# Minibinder substitutions against a Poribacteria cohesin domain-containing protein

The target is a cohesin domain-containing protein from a Poribacteria bacterium.

Target sequence: MIFVATSMLILALTAGEGEVYIPDINLQPEIRQVSVPVKVENVKGVMGIWMEIDFDPTMLEATEILLSDATKGMISSTNILKGRVIVAMAGVNPIDLDGELFRIKFRLTDKMKEGTTTRLRITKADFNEGAIEVKIKEGRITSGKPSAVTPKHKRIITWAEMKKAG

Starting binder: LIFSSSSLSRKERREKIREAYEELYSLYKSFRKRKEDDDDDEESQEEDLRVIREIMRIRRFIREQEEEEEEEE

Structure prediction before any mutation:
Amino acid sequence: MIFVATSMLILALTAGEGEVYIPDINLQPEIRQVSVPVKVENVKGVMGIWMEIDFDPTMLEATEILLSDATKGMISSTNILKGRVIVAMAGVNPIDLDGELFRIKFRLTDKMKEGTTTRLRITKADFNEGAIEVKIKEGRITSGKPSAVTPKHKRIITWAEMKKAG
Amino acid sequence: LIFSSSSLSRKERREKIREAYEELYSLYKSFRKRKEDDDDDEESQEEDLRVIREIMRIRRFIREQEEEEEEEE
């Protein structure tokens, strides 16, 4: 009898309860710019953050990264590449994080037409060089018809909110 | 064949940990002092990223040494 070890290779969720996520965002079709939050829940004792977020550069152009006040005591560097953003932060005192970590401003390209959905993938999310385990939930941007939302990570950004932000 | 990376004495390990913390704080303070200037060009941003990566390397080293010290205690 050979036991299928696939379920045994899936590590049980440990006592680490932290999460990093990007909410799903639904835009009215005339909106061509969006500010996308990258959020954390219950991530404690943080002294280092290295995040990489990948996106389809034919659909989106990243234009700006805005760090939240939650990380004001940390030194930081941000890089915008074609189809990738890198956010790195380091501090000498541990901090607890719950809420918005940073935002990425995107411009939707002409290829991002009404009815299109494009993904934002969190391809790297190292907290304290990997010593803090976090769950990752990636997000999507949809132009046009709003998608069904999940209760936990619902975020809907109206054009009024976008005009006010920038 | 067994390779031991923990051949350091307890005193040598503690001294290396202390030296690493000093370097970590020095890099952090130097970074903050440099950023007090208003100028933040692309070359500075790439250097900032390299410095943060070095800080993270040092922090990983410290954590590994502290874990080895715990195991010997």
């Amino acid at each position: 009898m050979i036991f299928v070890a696939t379920s045994m290779l899936i590590l049980a969720l440990t006592a680490g309860e932290g999460e990093v996520y990007i909410p799903d965002i639904n835009l009215q079709p005339e909106i061509r710019q969006v500010s996308v939050p990258v959020k954390v829940e219950n991530v404690k004792g943080v002294m280092g953050i290295w995040m990489e977020i990948d996106f389809d550069p034919t659909m989106l152009e990243a234009t700006e990264i805005l760090l939240s006040d939650a990380t004001k005591g940390m030194i930081s560097s941000t890089n915008i590449l074609k189809g990738r953003v890198i956010v790195a932060m380091a501090g000498v005192n541990p901090i607890d994080l719950d809420g918005e970590l940073f935002r990425i401003k995107f411009r939707l390209t002409d290829k991002m037409k009404e009815g299109t959905t494009t993904r934002l993938r969190i391809t790297k999310a190292d907290f304290n060089e990997g010593a803090i385990e976090v769950k990752i939930k990636e997000g999507r941007i949809t132009s046009g018809k709003p998608s069904a939302v999940t209760p936990k990570h619902k975020r809907i950004i109206t054009w009024a909110e976008m005009k006010k932000a920038g | 064949l067994i390779f031991s990376s923990s051949s350091l004495s307890r005193k040598e390990r503690r001294e290396k940990i202390r030296e690493a913390y000093e370097e970590l704080y020095s890099l952090y303070k130097s970074f903050r002092k440099r950023k007090e200037d208003d100028d933040d060009d692309e070359e500075s941003q790439e250097e900032d990223l390299r410095v943060i990566r070095e800080i993270m390397r040092i922090r990983r080293f410290i954590r590994e040494q502290e874990e080895e010290e715990e195991e010997e205690e």

All structures here are modeled, and every effect on binding is a prediction drawn from them, not a measurement.

## The contacts around target Ile75 and Glu129

Round 1 changes the binder's tyrosine 28 to isoleucine, phenylalanine 31 to tyrosine, aspartate 48 to asparagine and arginine 63 to leucine. Predicted affinity decreases sharply, so the starting design remains the baseline. On the first helix, Ile28 still meets target Ile75 but loses the ring's reach to Gly91 and Val92 and its hydrogen bond to the Gly73 backbone. Tyr31 adds a backbone bond to target Ser76. On the second helix, Asn48 hardly engages the target, and Leu63 forfeits a salt bridge to target Glu129. The pose also shifts, making blame hard to assign.

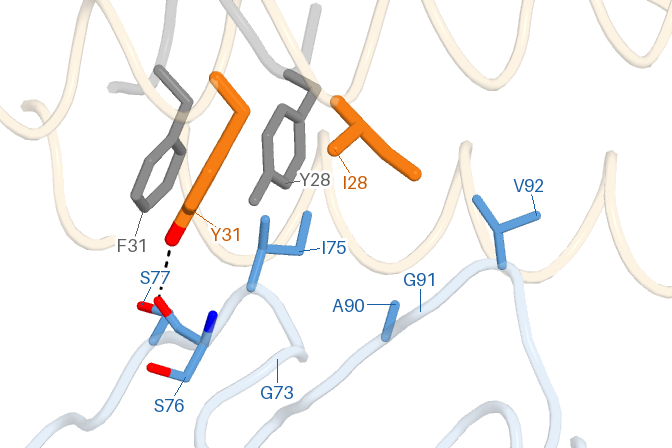
Tyrosine 28 to isoleucine and phenylalanine 31 to tyrosine near target Ile75, Ser76 and Val92, with old side chains gray, new ones orange and target residues blue. The close-ups each come from a single predicted structure, whose polar contacts are dashed; only those that persist from model to model count as bonds in the text.

Round 2 takes arginine 63 to alanine alone, and computed binding goes down steeply. Alanine cannot reach target Glu129 or Ala131 and only grazes Met8. Binder Arg59 loses its own bridge to Glu129 too. This acidic loop appears to want a long, positive side chain at 63.

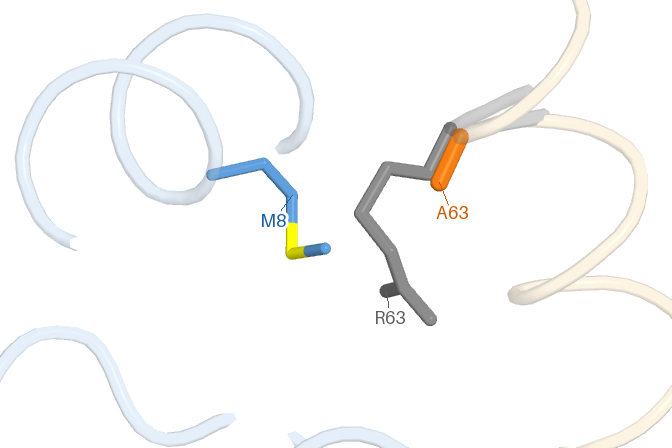
Arginine 63 to alanine beside target Met8, with the old binder overlaid on the new pose.

Round 3 combines phenylalanine 31 to alanine, aspartate 48 to alanine, leucine 49 to tyrosine and arginine 59 to phenylalanine. The variant ranks far worse. Tyr49, on the second helix, extends to target Asn79, Ile86 and Ala88, while Ala48 stays marginal. But Ala31 lets go of target Ile75, Phe59 cannot keep arginine's polar links to target Met47 and Glu129, and the pose moves. These losses plausibly outweigh the added packing.

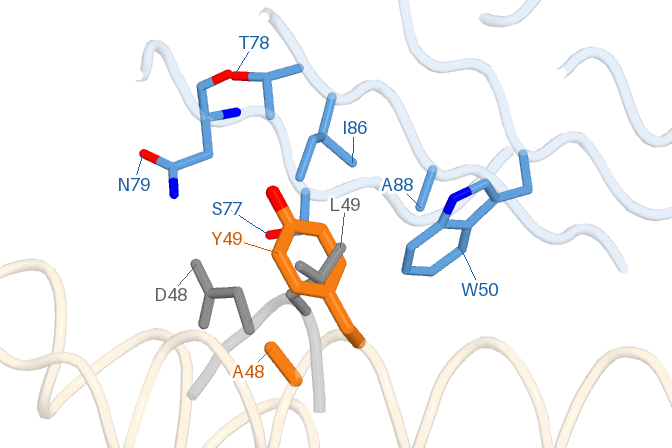
Leucine 49 to tyrosine and aspartate 48 to alanine near target Trp50, Ser77 and Asn79.

## The middle of the second helix and the binder's periphery

Round 4 changes methionine 56 to glutamine. The design is predicted to bind more tightly and becomes the baseline. Methionine lay against target Gly48, Ile49, Trp50 and Glu129. Glutamine keeps the Glu129 contact and hydrogen-bonds to the backbone of Ile49 and Met89, so its amide seems well matched to these strands. Binder Arg60 gains a bond to the Glu129 backbone, although Arg59 loses its salt bridge.

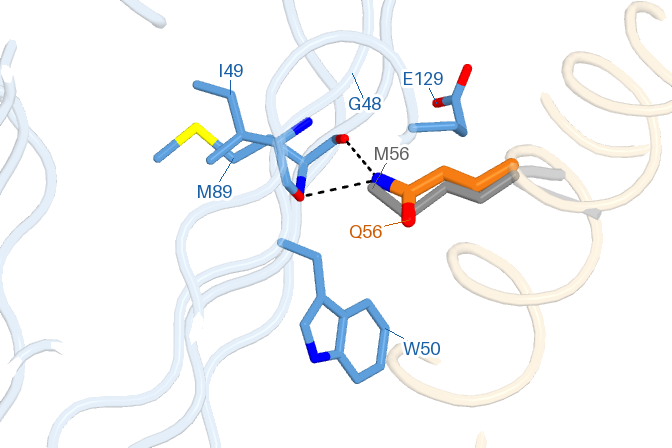
Methionine 56 to glutamine near target Ile49, Trp50 and Met89, with the old binder overlaid on the new pose.

With tyrosine 21 to glutamine in round 5, predicted affinity holds steady and the baseline stands. Neither side chain at this first-helix position makes lasting contact with the target.

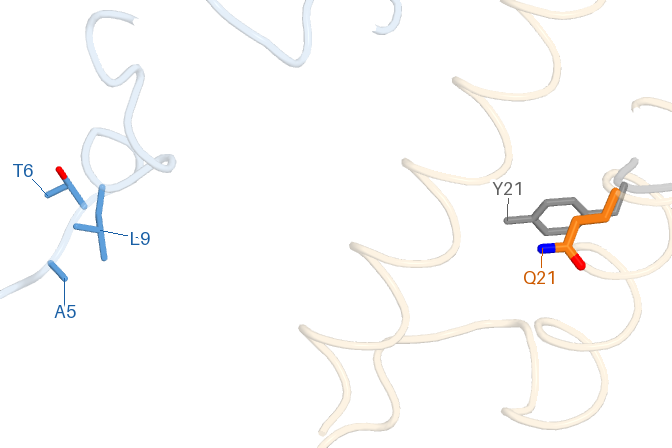
Tyrosine 21 to glutamine with target Ala5, Thr6 and Leu9.

Round 6, glutamate 71 to alanine, ranks about level and is not kept. The position lies at the far end of the second helix, off the interface before and after.

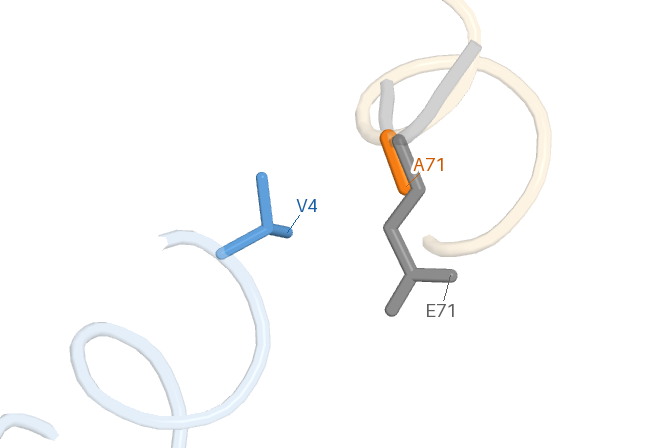
Glutamate 71 to alanine with target Val4, the old binder overlaid on the new pose.

Serine 4 to glutamate, in round 7, leaves computed binding essentially unchanged and is dropped. The new charge sits in the binder's N-terminal loop and, like serine, finds no stable target partner.

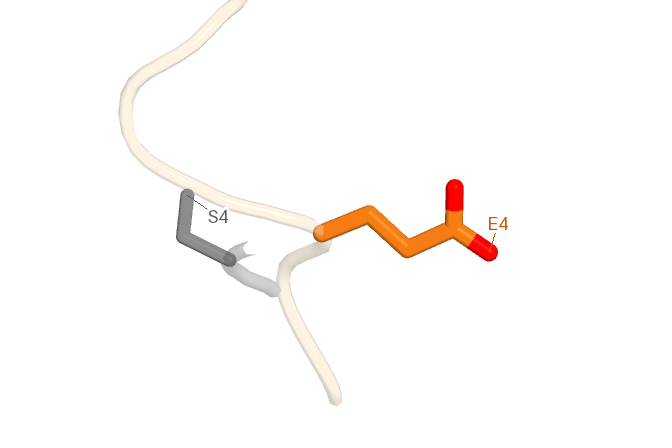
Serine 4 to glutamate, with the old binder overlaid on the new pose and no target residue near enough to draw.

## The strand face around target Trp50

Round 8 brings phenylalanine 31 to glutamate, isoleucine 52 to leucine, arginine 53 to methionine and glutamate 66 to tryptophan. By the model, this variant is much less likely to bind. On the second helix, Leu52 keeps isoleucine's contacts across the target strands and adds Ala90, Met53 still meets Trp50, and Trp66 stays clear. Glu31, however, puts a charge against hydrophobic target Ile75, and binder Gln56 and Arg60 lose backbone bonds to Ile49 and Glu129, respectively. Either could be costly.

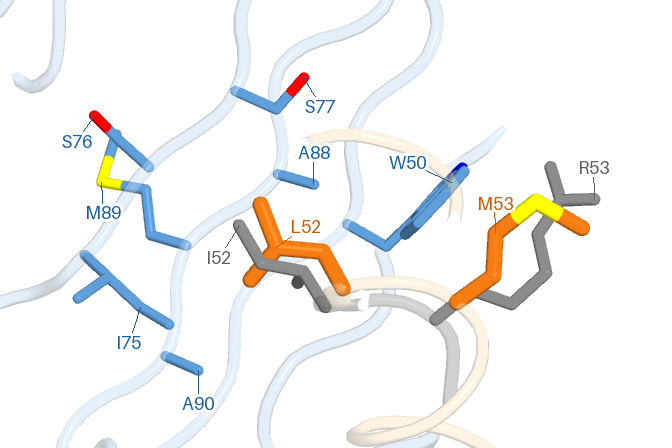
Isoleucine 52 to leucine and arginine 53 to methionine against target Trp50, Ile75 and Ala88.

Round 9 tries glutamine 56 to leucine, which ranks about the same, so glutamine stays. Leucine gives up the backbone bonds and rests against target Gly48, Trp50 and Glu129, while binder Arg59 regains its salt bridge but loses a bond to target Gly91. Hydrogen bonding at 56 is apparently optional. The contacts do not explain why leucine matches glutamine when methionine falls short.

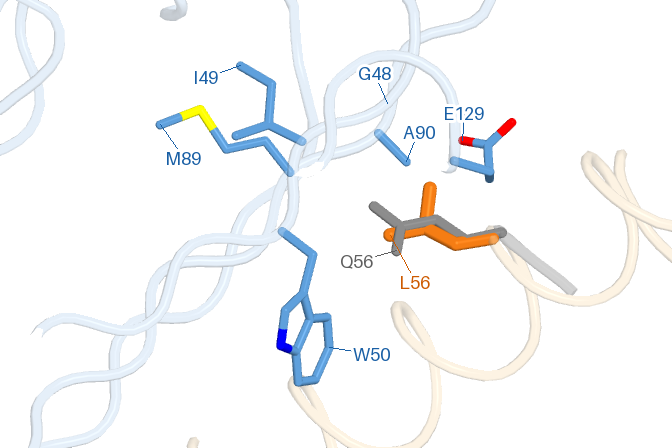
Glutamine 56 to leucine near target Gly48, Trp50 and Glu129.

## The first helix and the flanking loops

In round 10, tyrosine 21 to arginine makes no appreciable difference to predicted affinity and is set aside. Position 21 again stays off the target. Binder Arg59 recovers its bridge to target Glu129 without evident benefit, suggesting that this bridge matters little by itself.

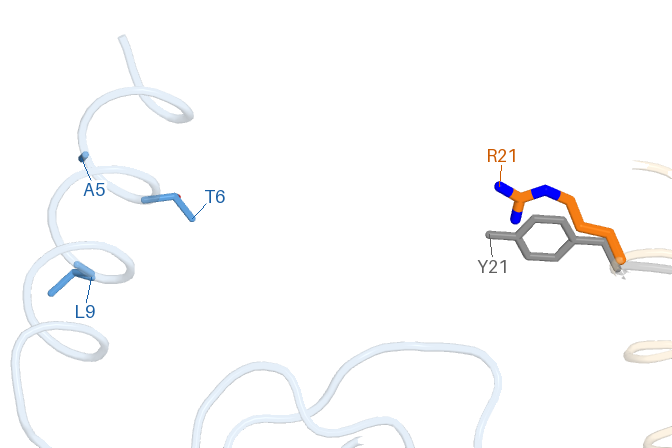
Tyrosine 21 to arginine with target Ala5, Thr6 and Leu9.

Round 11 changes phenylalanine 31 to methionine, aspartate 48 to glutamate, arginine 59 to lysine and arginine 63 to lysine. The variant is predicted to bind far more weakly. It cannot be placed reliably on the target, so its contacts are unknown. In the baseline, Arg59 bonds to the target's Gly91 backbone, and Arg63 to the Asn128 backbone and Glu129 side chain. Lysine keeps the charge but lacks arginine's broad hydrogen-bonding group, which may matter, as may losing the ring at 31.

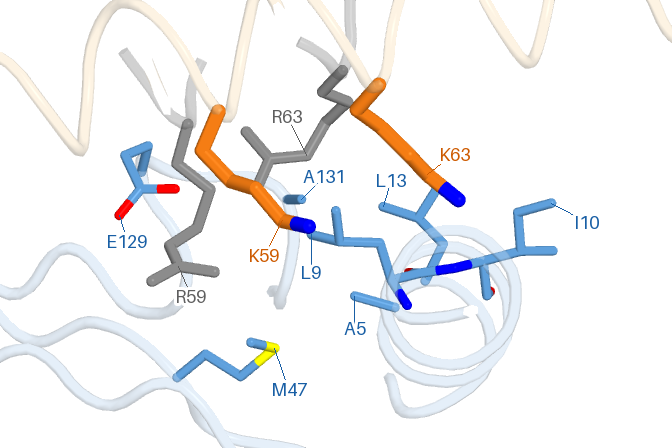
Arginine 59 to lysine and arginine 63 to lysine near target Met47, Glu129 and Ala131, with the variant overlaid on the baseline pose.

Round 12 combines tyrosine 21 to glutamine, tyrosine 25 to alanine, tyrosine 28 to phenylalanine and glutamine 45 to isoleucine. Computed binding goes up, and all four pass into the new baseline. Phe28 loses the bond to target Gly73 but keeps Ile75, Gly91 and Val92 and adds Ala90, a largely nonpolar patch suited to a plain ring. Ile45, on the second helix, contacts target Asn79, where the old residue's backbone bonded to Ser77. Ala25 releases target Val92, and Gln21 stays clear. Better packing at 28 or 45 is plausible, but neither is tested alone.

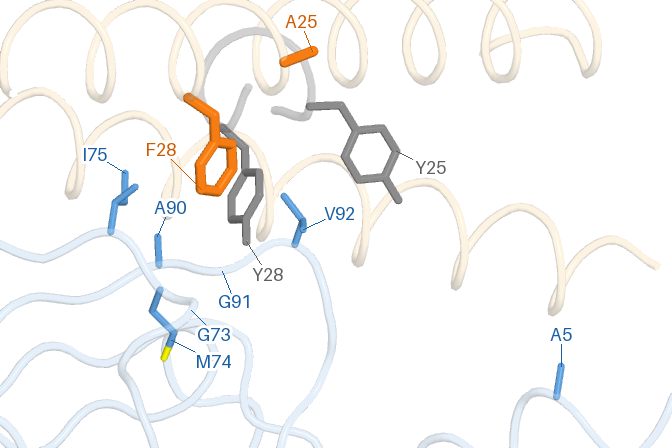
Tyrosine 28 to phenylalanine and tyrosine 25 to alanine near target Ile75, Ala90 and Val92.

## Along the second helix

Round 13 makes phenylalanine 31 to glutamate, leucine 49 to isoleucine, glutamine 56 to methionine and glutamate 67 to isoleucine. Predicted affinity decreases greatly. Glu31 again brings charge to target Ile75, Ile49 loses leucine's reach to target Asn79 and Ile86, and Met56 surrenders the backbone bonds. Position 67 remains off the target. Methionine already ranked below glutamine, but its share of this loss is uncertain.

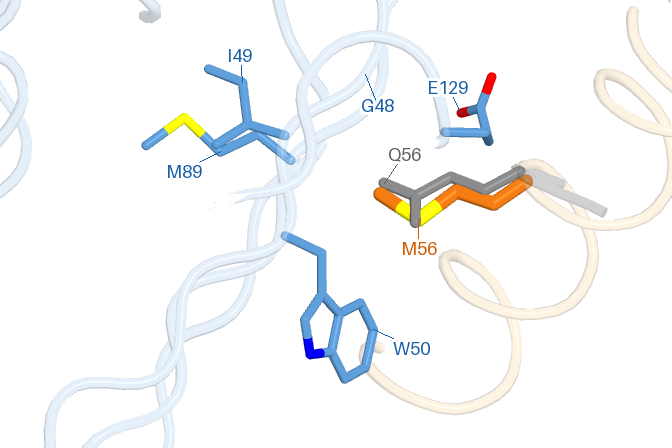
Glutamine 56 to methionine near target Ile49, Trp50 and Met89.

Round 14, glutamine 56 to lysine, ranks worse. Lysine forms salt bridges with target Asp126 and Glu129 and touches Trp50, but loses the bonds to Ile49 and Met89. Since leucine manages without those bonds, the cost may lie in partly burying a charge.

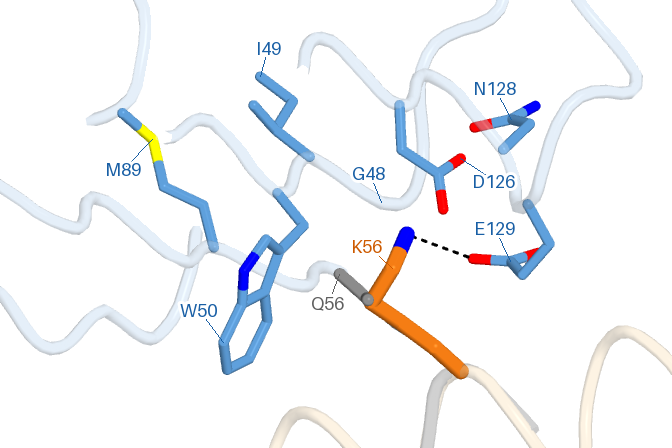
Glutamine 56 to lysine near target Trp50, Asp126 and Glu129.

Computed binding stays level in round 15, glutamate 67 to glutamine, and the baseline is retained. Neither residue engages the target from this far along the helix.

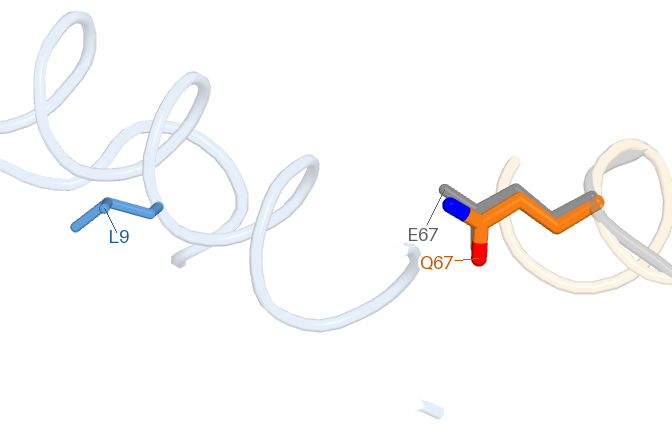
Glutamate 67 to glutamine with target Leu9.

Round 16 changes arginine 60 to lysine, which ranks about the same and is not adopted. Lysine still lies against target Glu129 but drops the backbone hydrogen bond, which therefore looks dispensable.

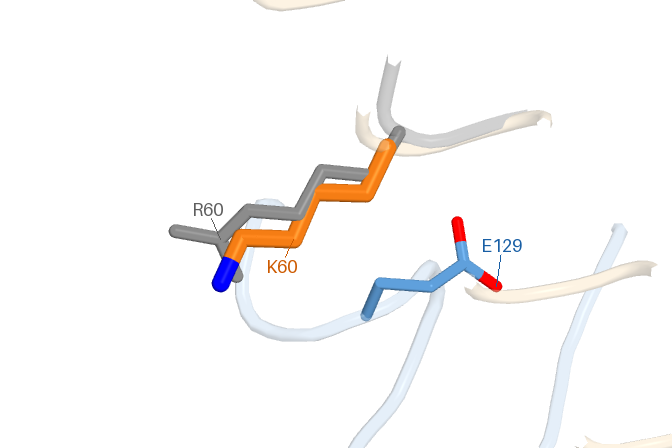
Arginine 60 to lysine beside target Glu129.

## What the target wants

The best design is the round 12 baseline, carrying Gln21, Ala25, Phe28, Ile45 and Gln56. It ranks better than the start and has a confidently modeled interface.

Final binder: LIFSSSSLSRKERREKIREAQEELASLFKSFRKRKEDDDDDEESIEEDLRVIREIQRIRRFIREQEEEEEEEE

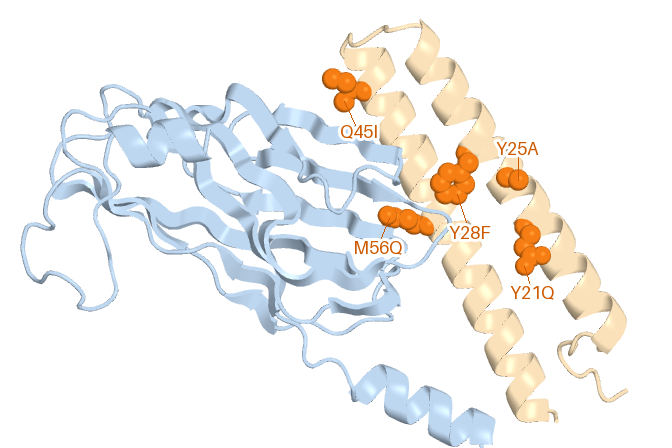
The final complex, with the target pale blue, the binder pale orange and side chains that differ from the start as orange spheres.

The predictions favor hydrophobic cover for the target's strands and the patch around Ile75: Phe28 and Phe31 from the binder's first helix, with Ile45, Leu49 and Ile52 from the second, and Arg53 against target Trp50. Every variant replacing Phe31 ranks far worse, though always alongside other substitutions. At binder position 56, they favor uncharged glutamine or leucine over methionine or lysine.

Beside the target's Glu129 loop, Arg63 has the clearest support. Arg59 also looks worth keeping for its bonds to the target's Met47 and Gly91 backbone, though it is never changed alone. Position 60 accepts lysine, and positions 4, 21, 67 and 71 tolerate the single substitutions tried. The predictions argue against truncating Arg63, placing lysine at 56 and, more tentatively, putting a charge against target Ile75.